# Substitutions in a minibinder against a CZB domain-containing protein

The target was a CZB domain-containing protein from Burkholderiaceae.

Target sequence: MLFDDTLEEHRMAGVSLRCGMHQRVQLITCAFANERSCALGRWLHEEGTRCDEFPELQQLRMAHASFHTIALVIAISITQGRLAEAAVMLEPDALFESATRMLIHAVSRFEKCLGLGGALTPAPHRLLH

Starting binder sequence: MTIEELIDALKANGADVRGLSDPERRARLRERIAEKVRGKSPAERQEMLAEIVQLIAEAVAAN

Structure prediction before any mutation:
């Protein structure tokens, strides 16, 4: 689905940041700020506006914007040579992974909300979540 | 890095920081961060880096 592919893109940002921290690639820091140009960001501000009545959509928008800000902070830290700070933010269960989990959780909550709005099929398949 | 330096770096790299362009909002964010780090040693403040960055990210997202 649309959200599965875009969540993978956001996970791949972590790979890019780690590669930049280990000097395997040169980071383009402004690319991490581009929250309205990624697939999820485009959807949230275009087609997603049809769901503006759902607070879960606003929560998803905030989690997504926060994710991009956090990724950008880490990228800036790396390009400024603040590698110890970047490493701390990239550790397991630290800032970046927490932001990623918050984004995944916000997507999941919003998808469940759409599934309830699509209760035209009140079938037990929602019990498989 | 100071809060002002970080906000300026975010803006310079294309982040939408319009929620923090208002000097009053920036002052409130500085006060929230100052309260969290009050009485903390420099080592304790370094441990709080993730918390501080999270506060900034929330302020930016709350446009």
């Amino acid at each position: 689905m649309l959200f599965d592919d875009t969540l993978e893109e956001h996970r791949m940002a972590g790979v890019s940041l780690r590669c930049g921290m280990h000097q395997r690639v040169q980071l383009i820091t402004c690319a991490f700020a581009n929250e309205r140009s990624c697939a999820l960001g485009r959807w949230l501000h275009e087609e997603g506006t049809r769901c503006d009545e759902f607070p879960e959509l606003q929560q998803l928008r905030m989690a997504h914007a926060s994710f991009h800000t956090i990724a950008l902070v880490i990228a800036i830290s790396i390009t400024q040579g603040r590698l110890a700070e970047a490493a701390v933010m990239l550790e397991p269960d630290a800032l970046f992974e927490s932001a990623t989990r918050m984004l995944i959780h916000a997507v999941s909550r919003f998808e469940k909300c759409l599934g309830l709005g699509g209760a035209l099929t009140p079938a037990p398949h929602r019990l498989l979540h | 890095m100071t809060i002002e330096e970080l906000i300026d770096a975010l803006k310079a790299n294309g982040a939408d920081v319009r929620g923090l362009s208002d000097p009053e909002r920036r002052a409130r964010l500085r006060e929230r961060i100052a309260e969290k780090v009050r009485g903390k040693s420099p080592a304790e403040r370094q441990e709080m880096l993730a918390e501080i960055v999270q506060l900034i990210a929330e302020a930016v997202a709350a446009n």

All structures and effects described here were predicted by computation, and none was measured.

## Helix 1 and its surroundings

The first mutant, R30->K/L55->I, changed binder positions in helices 2 and 3, neither of which kept contact with the target. Predicted binding was stronger, and the mutant became the parent, the design on which further substitutions were made. The new side chains also stayed off the target, but binder A61 gained a contact with target A65. These conservative changes may have adjusted how the helices sat together, although their separate effects were unknown.

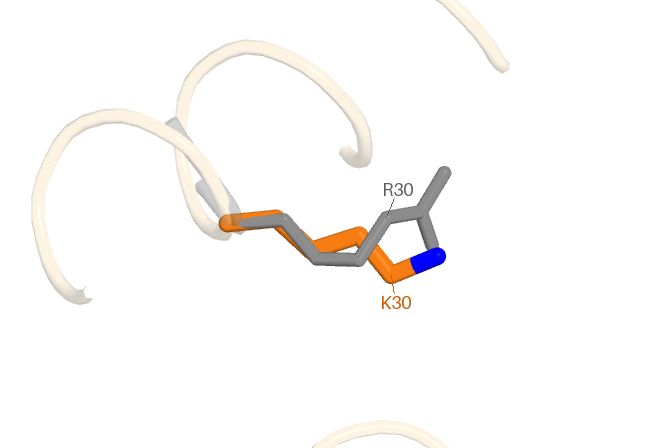
R30->K is shown with the old side chain in gray and the new one in orange, while target residues, blue in the close-ups, lie too far away to appear. Only one of the repeated predictions is pictured each time, with dashes for its possible hydrogen bonds; the description keeps to bonds found in a majority of the models.

The substitution A15->I enlarged a binder residue in the loop after helix 1, where alanine had only grazed target A33 and L72. Predicted binding was much weaker, and the parent was kept. The mutant could not be placed reliably on the target, so its contacts were unknown. A β-branched side chain may have been hard to accommodate in the loop as it then stood.

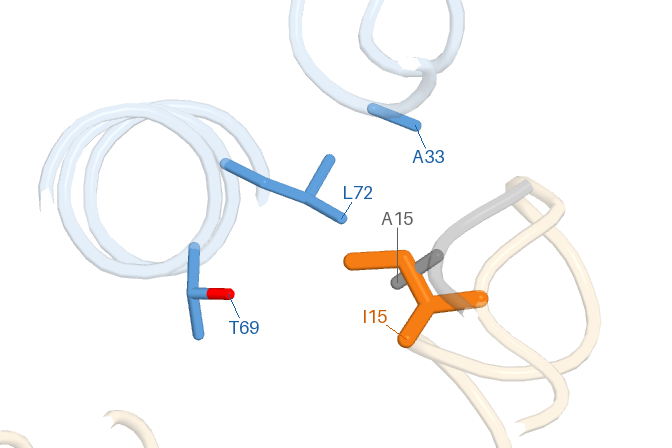
A15->I is shown beside target A33, T69 and L72.

In M1->W/Q54->V, the binder's first residue had rested against target R82, while Q54 in helix 3 had just reached target L95. The pair was predicted to be very harmful and was dropped. No dependable model of the complex emerged. The rigid indole may have fitted poorly where flexible methionine had lain, or valine may have unsettled the helix.

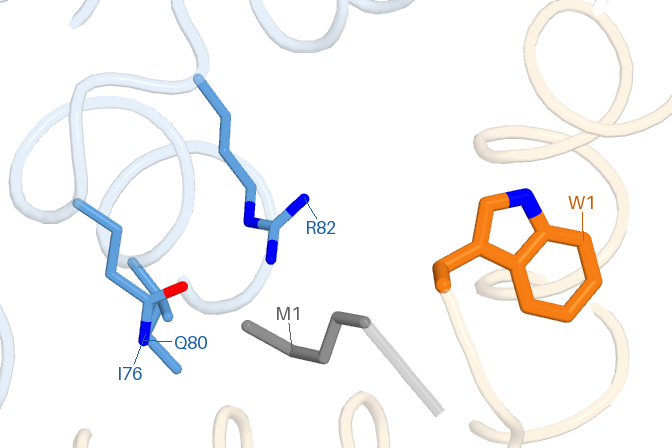
M1->W is overlaid on the parent's pose, near target I76, Q80 and R82.

Two binder alanines were replaced in A9->G/A61->L: A9 had lain against target I76, and A61 against target A65. This mutant had far weaker predicted binding than the parent and was set aside. Its position on the target was uncertain. Glycine removes a packing methyl group and loosens a helix, whereas leucine demands extra room, so either change could have been responsible.

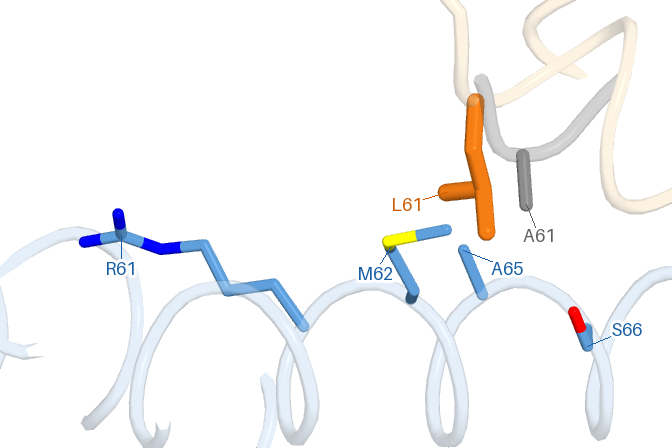
A61->L is shown with target R61, M62, A65 and S66.

The mutant M1->N/A9->M altered the binder residues that met target R82 and I76, respectively. Predicted binding fell sharply, and the parent stayed. There was no trustworthy pose to inspect. Asparagine offered less nonpolar surface at position 1, and methionine may have been too long for the space that alanine had occupied.

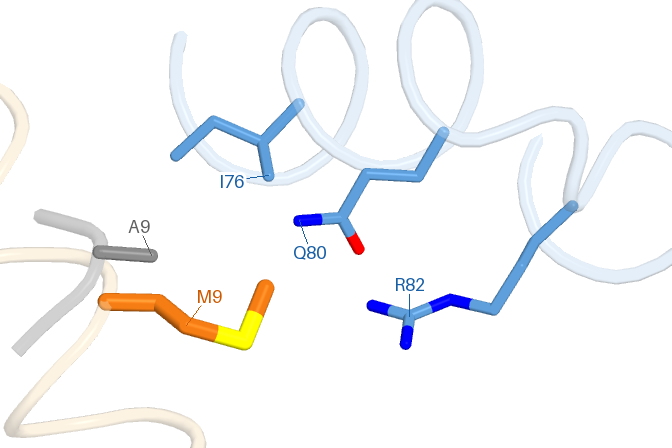
A9->M is shown near target I76, Q80 and R82.

Both substitutions in A9->V/N13->S lay in binder helix 1. A9 had touched target I76, while N13 had formed a hydrogen bond to target T29 and leaned against L72 and I76. Together they were predicted to be highly harmful, and neither was retained. The binding arrangement was left unresolved. Serine may have been too short to preserve the hydrogen bond, and valine may have crowded the close approach to target I76.

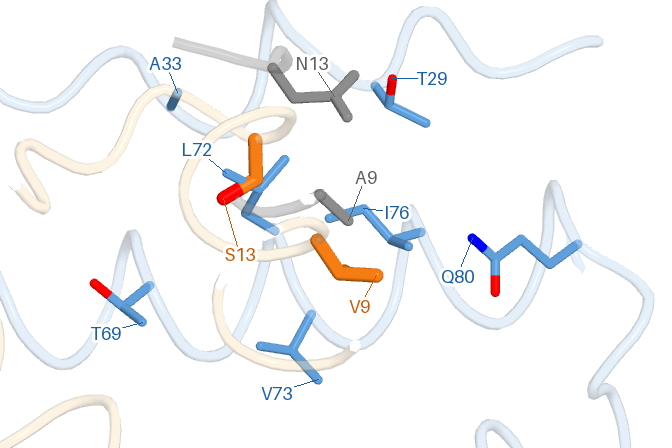
A9->V/N13->S is overlaid on the parent's pose, among target residues including T29, L72 and I76.

## The loop after helix 1 and nearby positions

The mutant E4->D/G19->S changed a binder residue in helix 1 and another in the following loop, both without a lasting target contact. Predicted binding became stronger, and both substitutions passed into the new parent. Neither D4 nor S19 engaged the target, so the contacts did not explain the gain. One possibility was that replacing glycine made the loop less flexible.

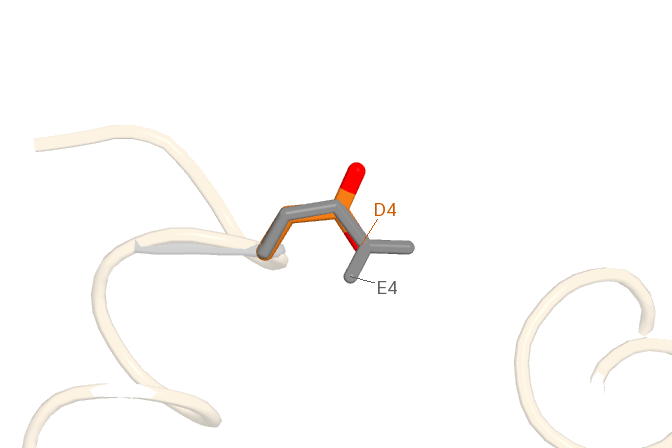
E4->D is shown, with no target residue near enough to draw.

In A12->R/A15->I, binder A12 had made no regular contact with the target, and A15 had lightly brushed target A33 and L72. The combination gave much weaker predicted binding and was discarded. Its contacts could not be assigned with confidence. Because A15->I alone had been unfavorable in an earlier parent, the loss did not need to involve the arginine.

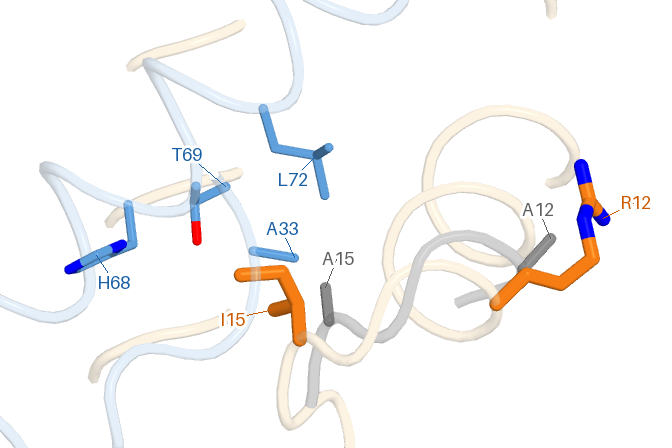
A12->R/A15->I is shown with target A33, H68, T69 and L72.

The mutant A15->I/R18->P changed two residues of the binder loop. A15 had been in marginal contact with target A33 and L72, and R18 had held its positive charge close to that of target R36. Predicted binding was stronger, and this mutant became the parent.

I15 now nestled against target A33, T69 and L72, while P18 made no persistent contact. Binder N13 gained a hydrogen bond to the backbone of target C30, and binder A61 met target M62, although binder L10 and V60 lost their packing against target T69. Proline may have relieved charge repulsion, shaped the loop so that isoleucine could fit, or both. The value of I15 thus appeared to depend on its neighbors, but R18->P was never tested alone and the credit could not be divided.

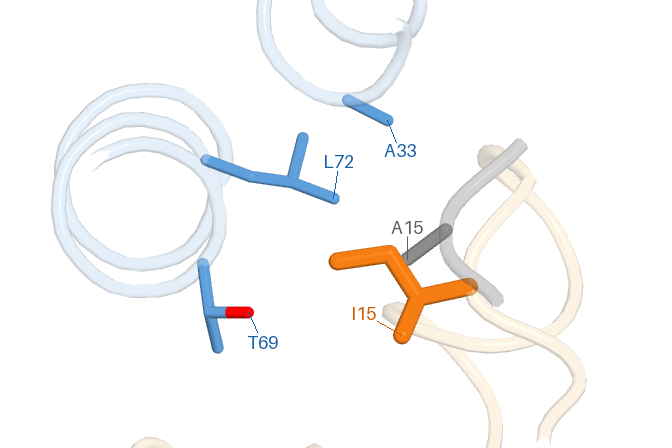
A15->I is shown against target A33, T69 and L72.

The substitution K11->E reversed the charge of a helix 1 residue that had no steady partner on the target. It was predicted to be very harmful, and lysine was retained. No reliable complex was obtained, and the parent's contacts offered no explanation. A negative charge near the C-terminal end of a helix opposes the helix dipole, which may have disturbed the binder's own structure.

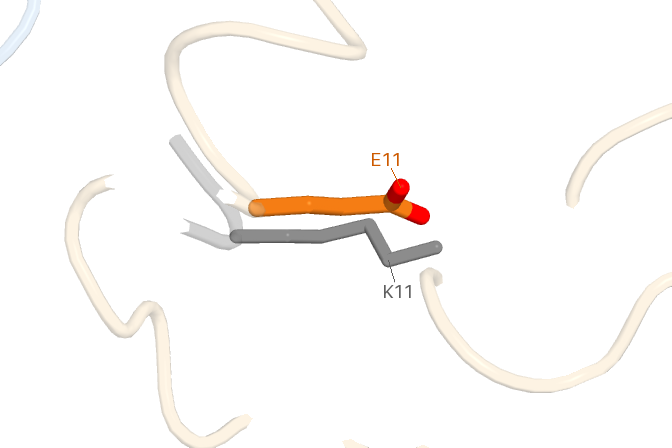
K11->E is shown, with no target residue within drawing range.

In L10->R/N13->T, binder L10 had packed against target L72 and V73. Binder N13 had hydrogen-bonded to target T29 and the C30 backbone, while also touching C30 and L72. Predicted binding was far weaker, so the parent was unchanged. The mutant found no convincing placement. Arginine probably brought a charge onto a nonpolar patch, and threonine lacked the amide that had formed the hydrogen bonds; either could have sufficed.

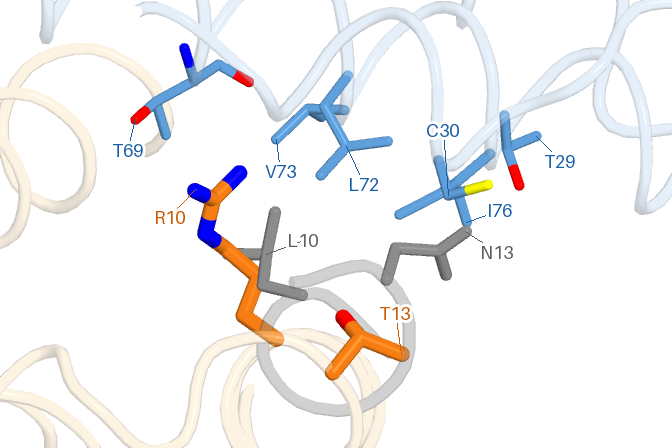
L10->R/N13->T is overlaid on the parent's pose, near target residues including T29, C30, L72 and V73.

## Helix 3 and the adjoining contacts

The mutant A50->G/A61->I changed two alanines in binder helix 3. A50 had skimmed target L95, and A61 had sat against target M62. The pair greatly weakened predicted binding and was not kept.

G50 still skimmed L95, and I61 spread across target M62, A65 and S66. Binder E5 gained a salt bridge to target R82, but binder I15 and A57 lost their packing on target A33 and I70, respectively. The larger residue may have shifted the binder out of its seat, or glycine may have destabilized the helix. Added contacts at one position did not guarantee a better interface.

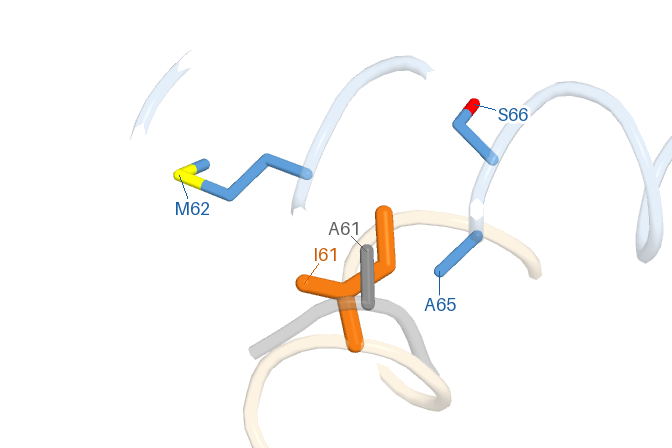
A61->I is shown beside target M62, A65 and S66.

In N13->H/Q54->I, binder N13 had supplied hydrogen bonds to target T29 and the C30 backbone, while binder Q54 had made glancing contact with target S66, I70 and L95. The substitutions were predicted to be strongly harmful, and the parent stood. H13 kept the bond to T29 and lay against target T29, L72 and I76, but no longer bonded to C30. I54 settled against target L95. Loss of the backbone hydrogen bond was a plausible cause, although a cost from isoleucine could not be excluded.

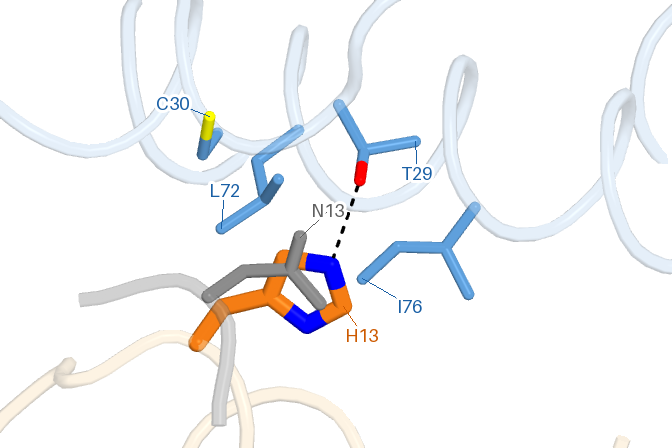
N13->H is shown with target T29, C30, L72 and I76.

The mutant I15->V/A61->E replaced the loop isoleucine that covered target A33, T69 and L72, together with the helix 3 alanine next to target M62. Predicted binding dropped steeply, and neither change was carried forward. V15 only brushed A33 and L72, E61 still touched M62, and binder A57 lost its contact with target I70. Valine seemed too short to fill the space at the loop, while glutamate may have been too large or too polar for its site.

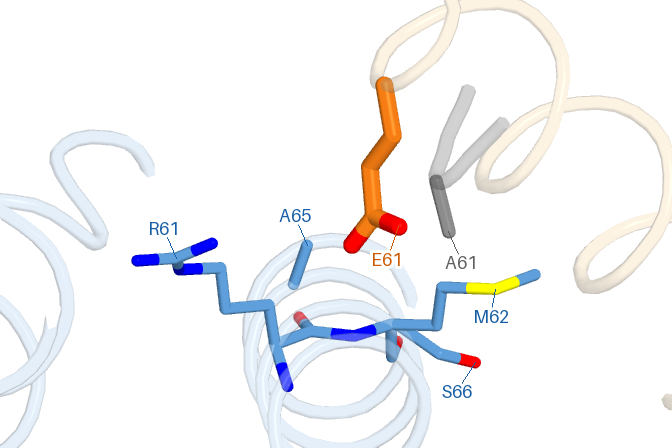
A61->E is shown among target R61, M62, A65 and S66.

## The rim and the face against target L72 and I76

The substitution S21->T added a methyl group to a binder loop residue that lay clear of the target. It was predicted to be helpful, and the mutant became the parent. T21 also remained outside the interface. Elsewhere, binder A50 came to rest against target L95, and binder I15 gave up its contact with target T69. The benefit was probably indirect, perhaps through a small shift in how the helices were presented.

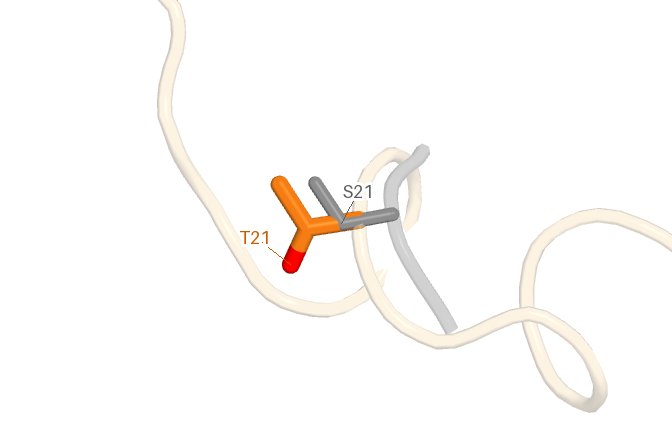
S21->T is shown, with the target too distant to appear.

The mutant M1->D/Q46->Y changed the binder's first residue, which had lain against target Q80 and R82, and a helix 3 glutamine that had just reached target E85. Predicted binding was much weaker, and both substitutions were dropped. Y46 pressed against E85, but D1 held no steady contact with the target, despite carrying a charge opposite to that of R82. Aspartate was probably too short and polar to replace the packing of methionine, although tyrosine may have had its own cost.

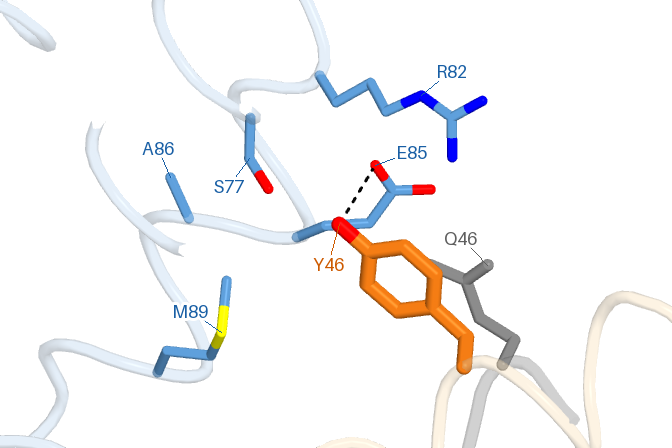
Q46->Y is shown with the parent overlaid on the mutant's pose, near target S77, R82, E85, A86 and M89.

In K11->I, a nonpolar residue replaced a lysine in binder helix 1 that had no sustained target contact. Predicted binding was about the same, and the parent was kept. I11 did not engage the target either. Since this substitution appeared harmless, the earlier loss with K11->E more likely reflected the introduction of glutamate than a need for lysine.

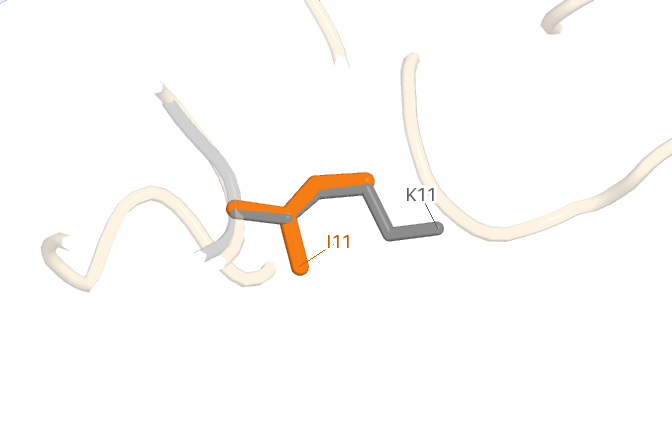
K11->I is shown, with no target residue nearby.

The mutant A9->W/I15->M replaced the helix 1 alanine facing target I76 and the loop isoleucine resting on target A33 and L72. It was predicted to be very harmful and was set aside. The modelled complex was too uncertain to reveal new contacts. Tryptophan may have been far too bulky for the space beside I76, while flexible methionine may have fitted the loop site less snugly than isoleucine.

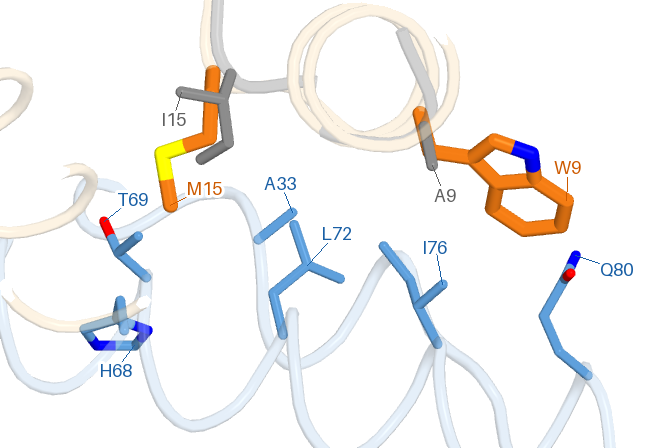
A9->W/I15->M is shown among target residues including A33, L72 and I76.

In N13->I/V60->L, binder N13 had been hydrogen-bonded to target T29 and the C30 backbone, and binder V60 in helix 3 had only grazed target T69. Predicted binding was far weaker, and the parent was retained. The mutant could not be positioned with any certainty. An isoleucine side chain cannot form hydrogen bonds, which made the change at position 13 a likely cause, though leucine at position 60 may have contributed.

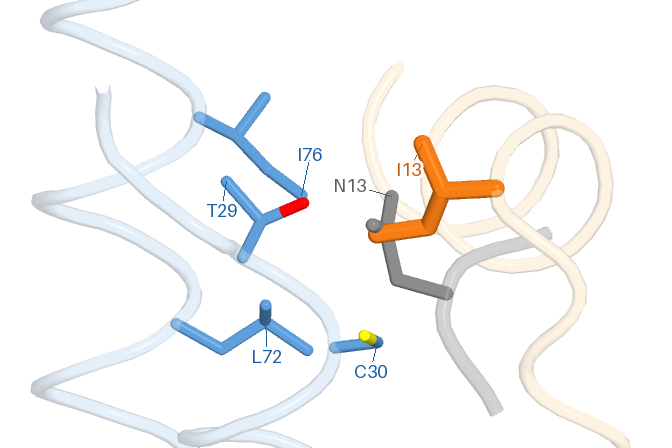
N13->I is shown beside target T29, C30, L72 and I76.

## The interface as a whole

The best design was the parent established by S21->T. Relative to the starting binder it carried E4->D/A15->I/R18->P/G19->S/S21->T/R30->K/L55->I. Its predicted binding was far stronger than at the start, and its interface was modelled with confidence. Among the new side chains, only I15 stayed in contact with the target, so much of the gain was probably indirect.

Final binder sequence: MTIDELIDALKANGIDVPSLTDPERRARLKERIAEKVRGKSPAERQEMLAEIVQIIAEAVAAN

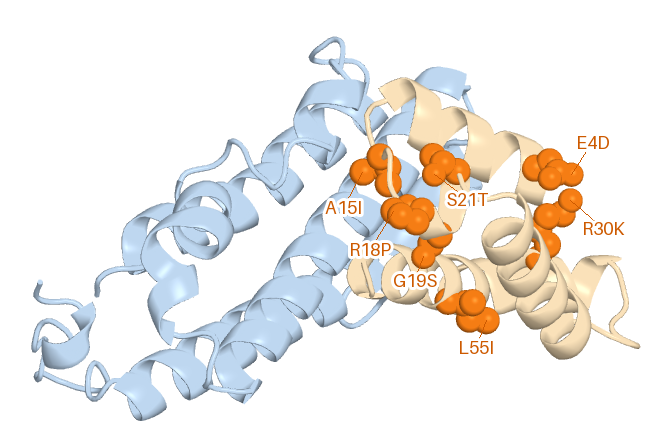
The final complex is shown with the target in pale blue, the binder in pale orange and the side chains that differ from the start as orange spheres.

The predictions favored a largely nonpolar binder face built from helices 1 and 3. In helix 1, L6, A9 and L10 covered target L72, V73 and I76, with M1 beside target Q80 and R82. In helix 3, L49 met target E85 and M89, A50 and V53 met target L95, A57 lay against target S66, T69 and I70, and A61 touched target M62. Binder N13 supplied the polar anchor, an amide bonded to target T29 and the C30 backbone. Isoleucine at binder position 15 reached target A33 and L72, but was favored only once proline had replaced the arginine near target R36.

The predictions also favored keeping alanine at binder positions 9 and 61, asparagine at 13, leucine at 10 and methionine at 1. Every mutant that changed one of these fared much worse, although each carried a second substitution that could have shared the blame. On that evidence, the changes to avoid were added bulk or glycine where helical alanines approached the target, charge on the nonpolar patch, loss of the N13 hydrogen bonds, and glutamate at binder position 11.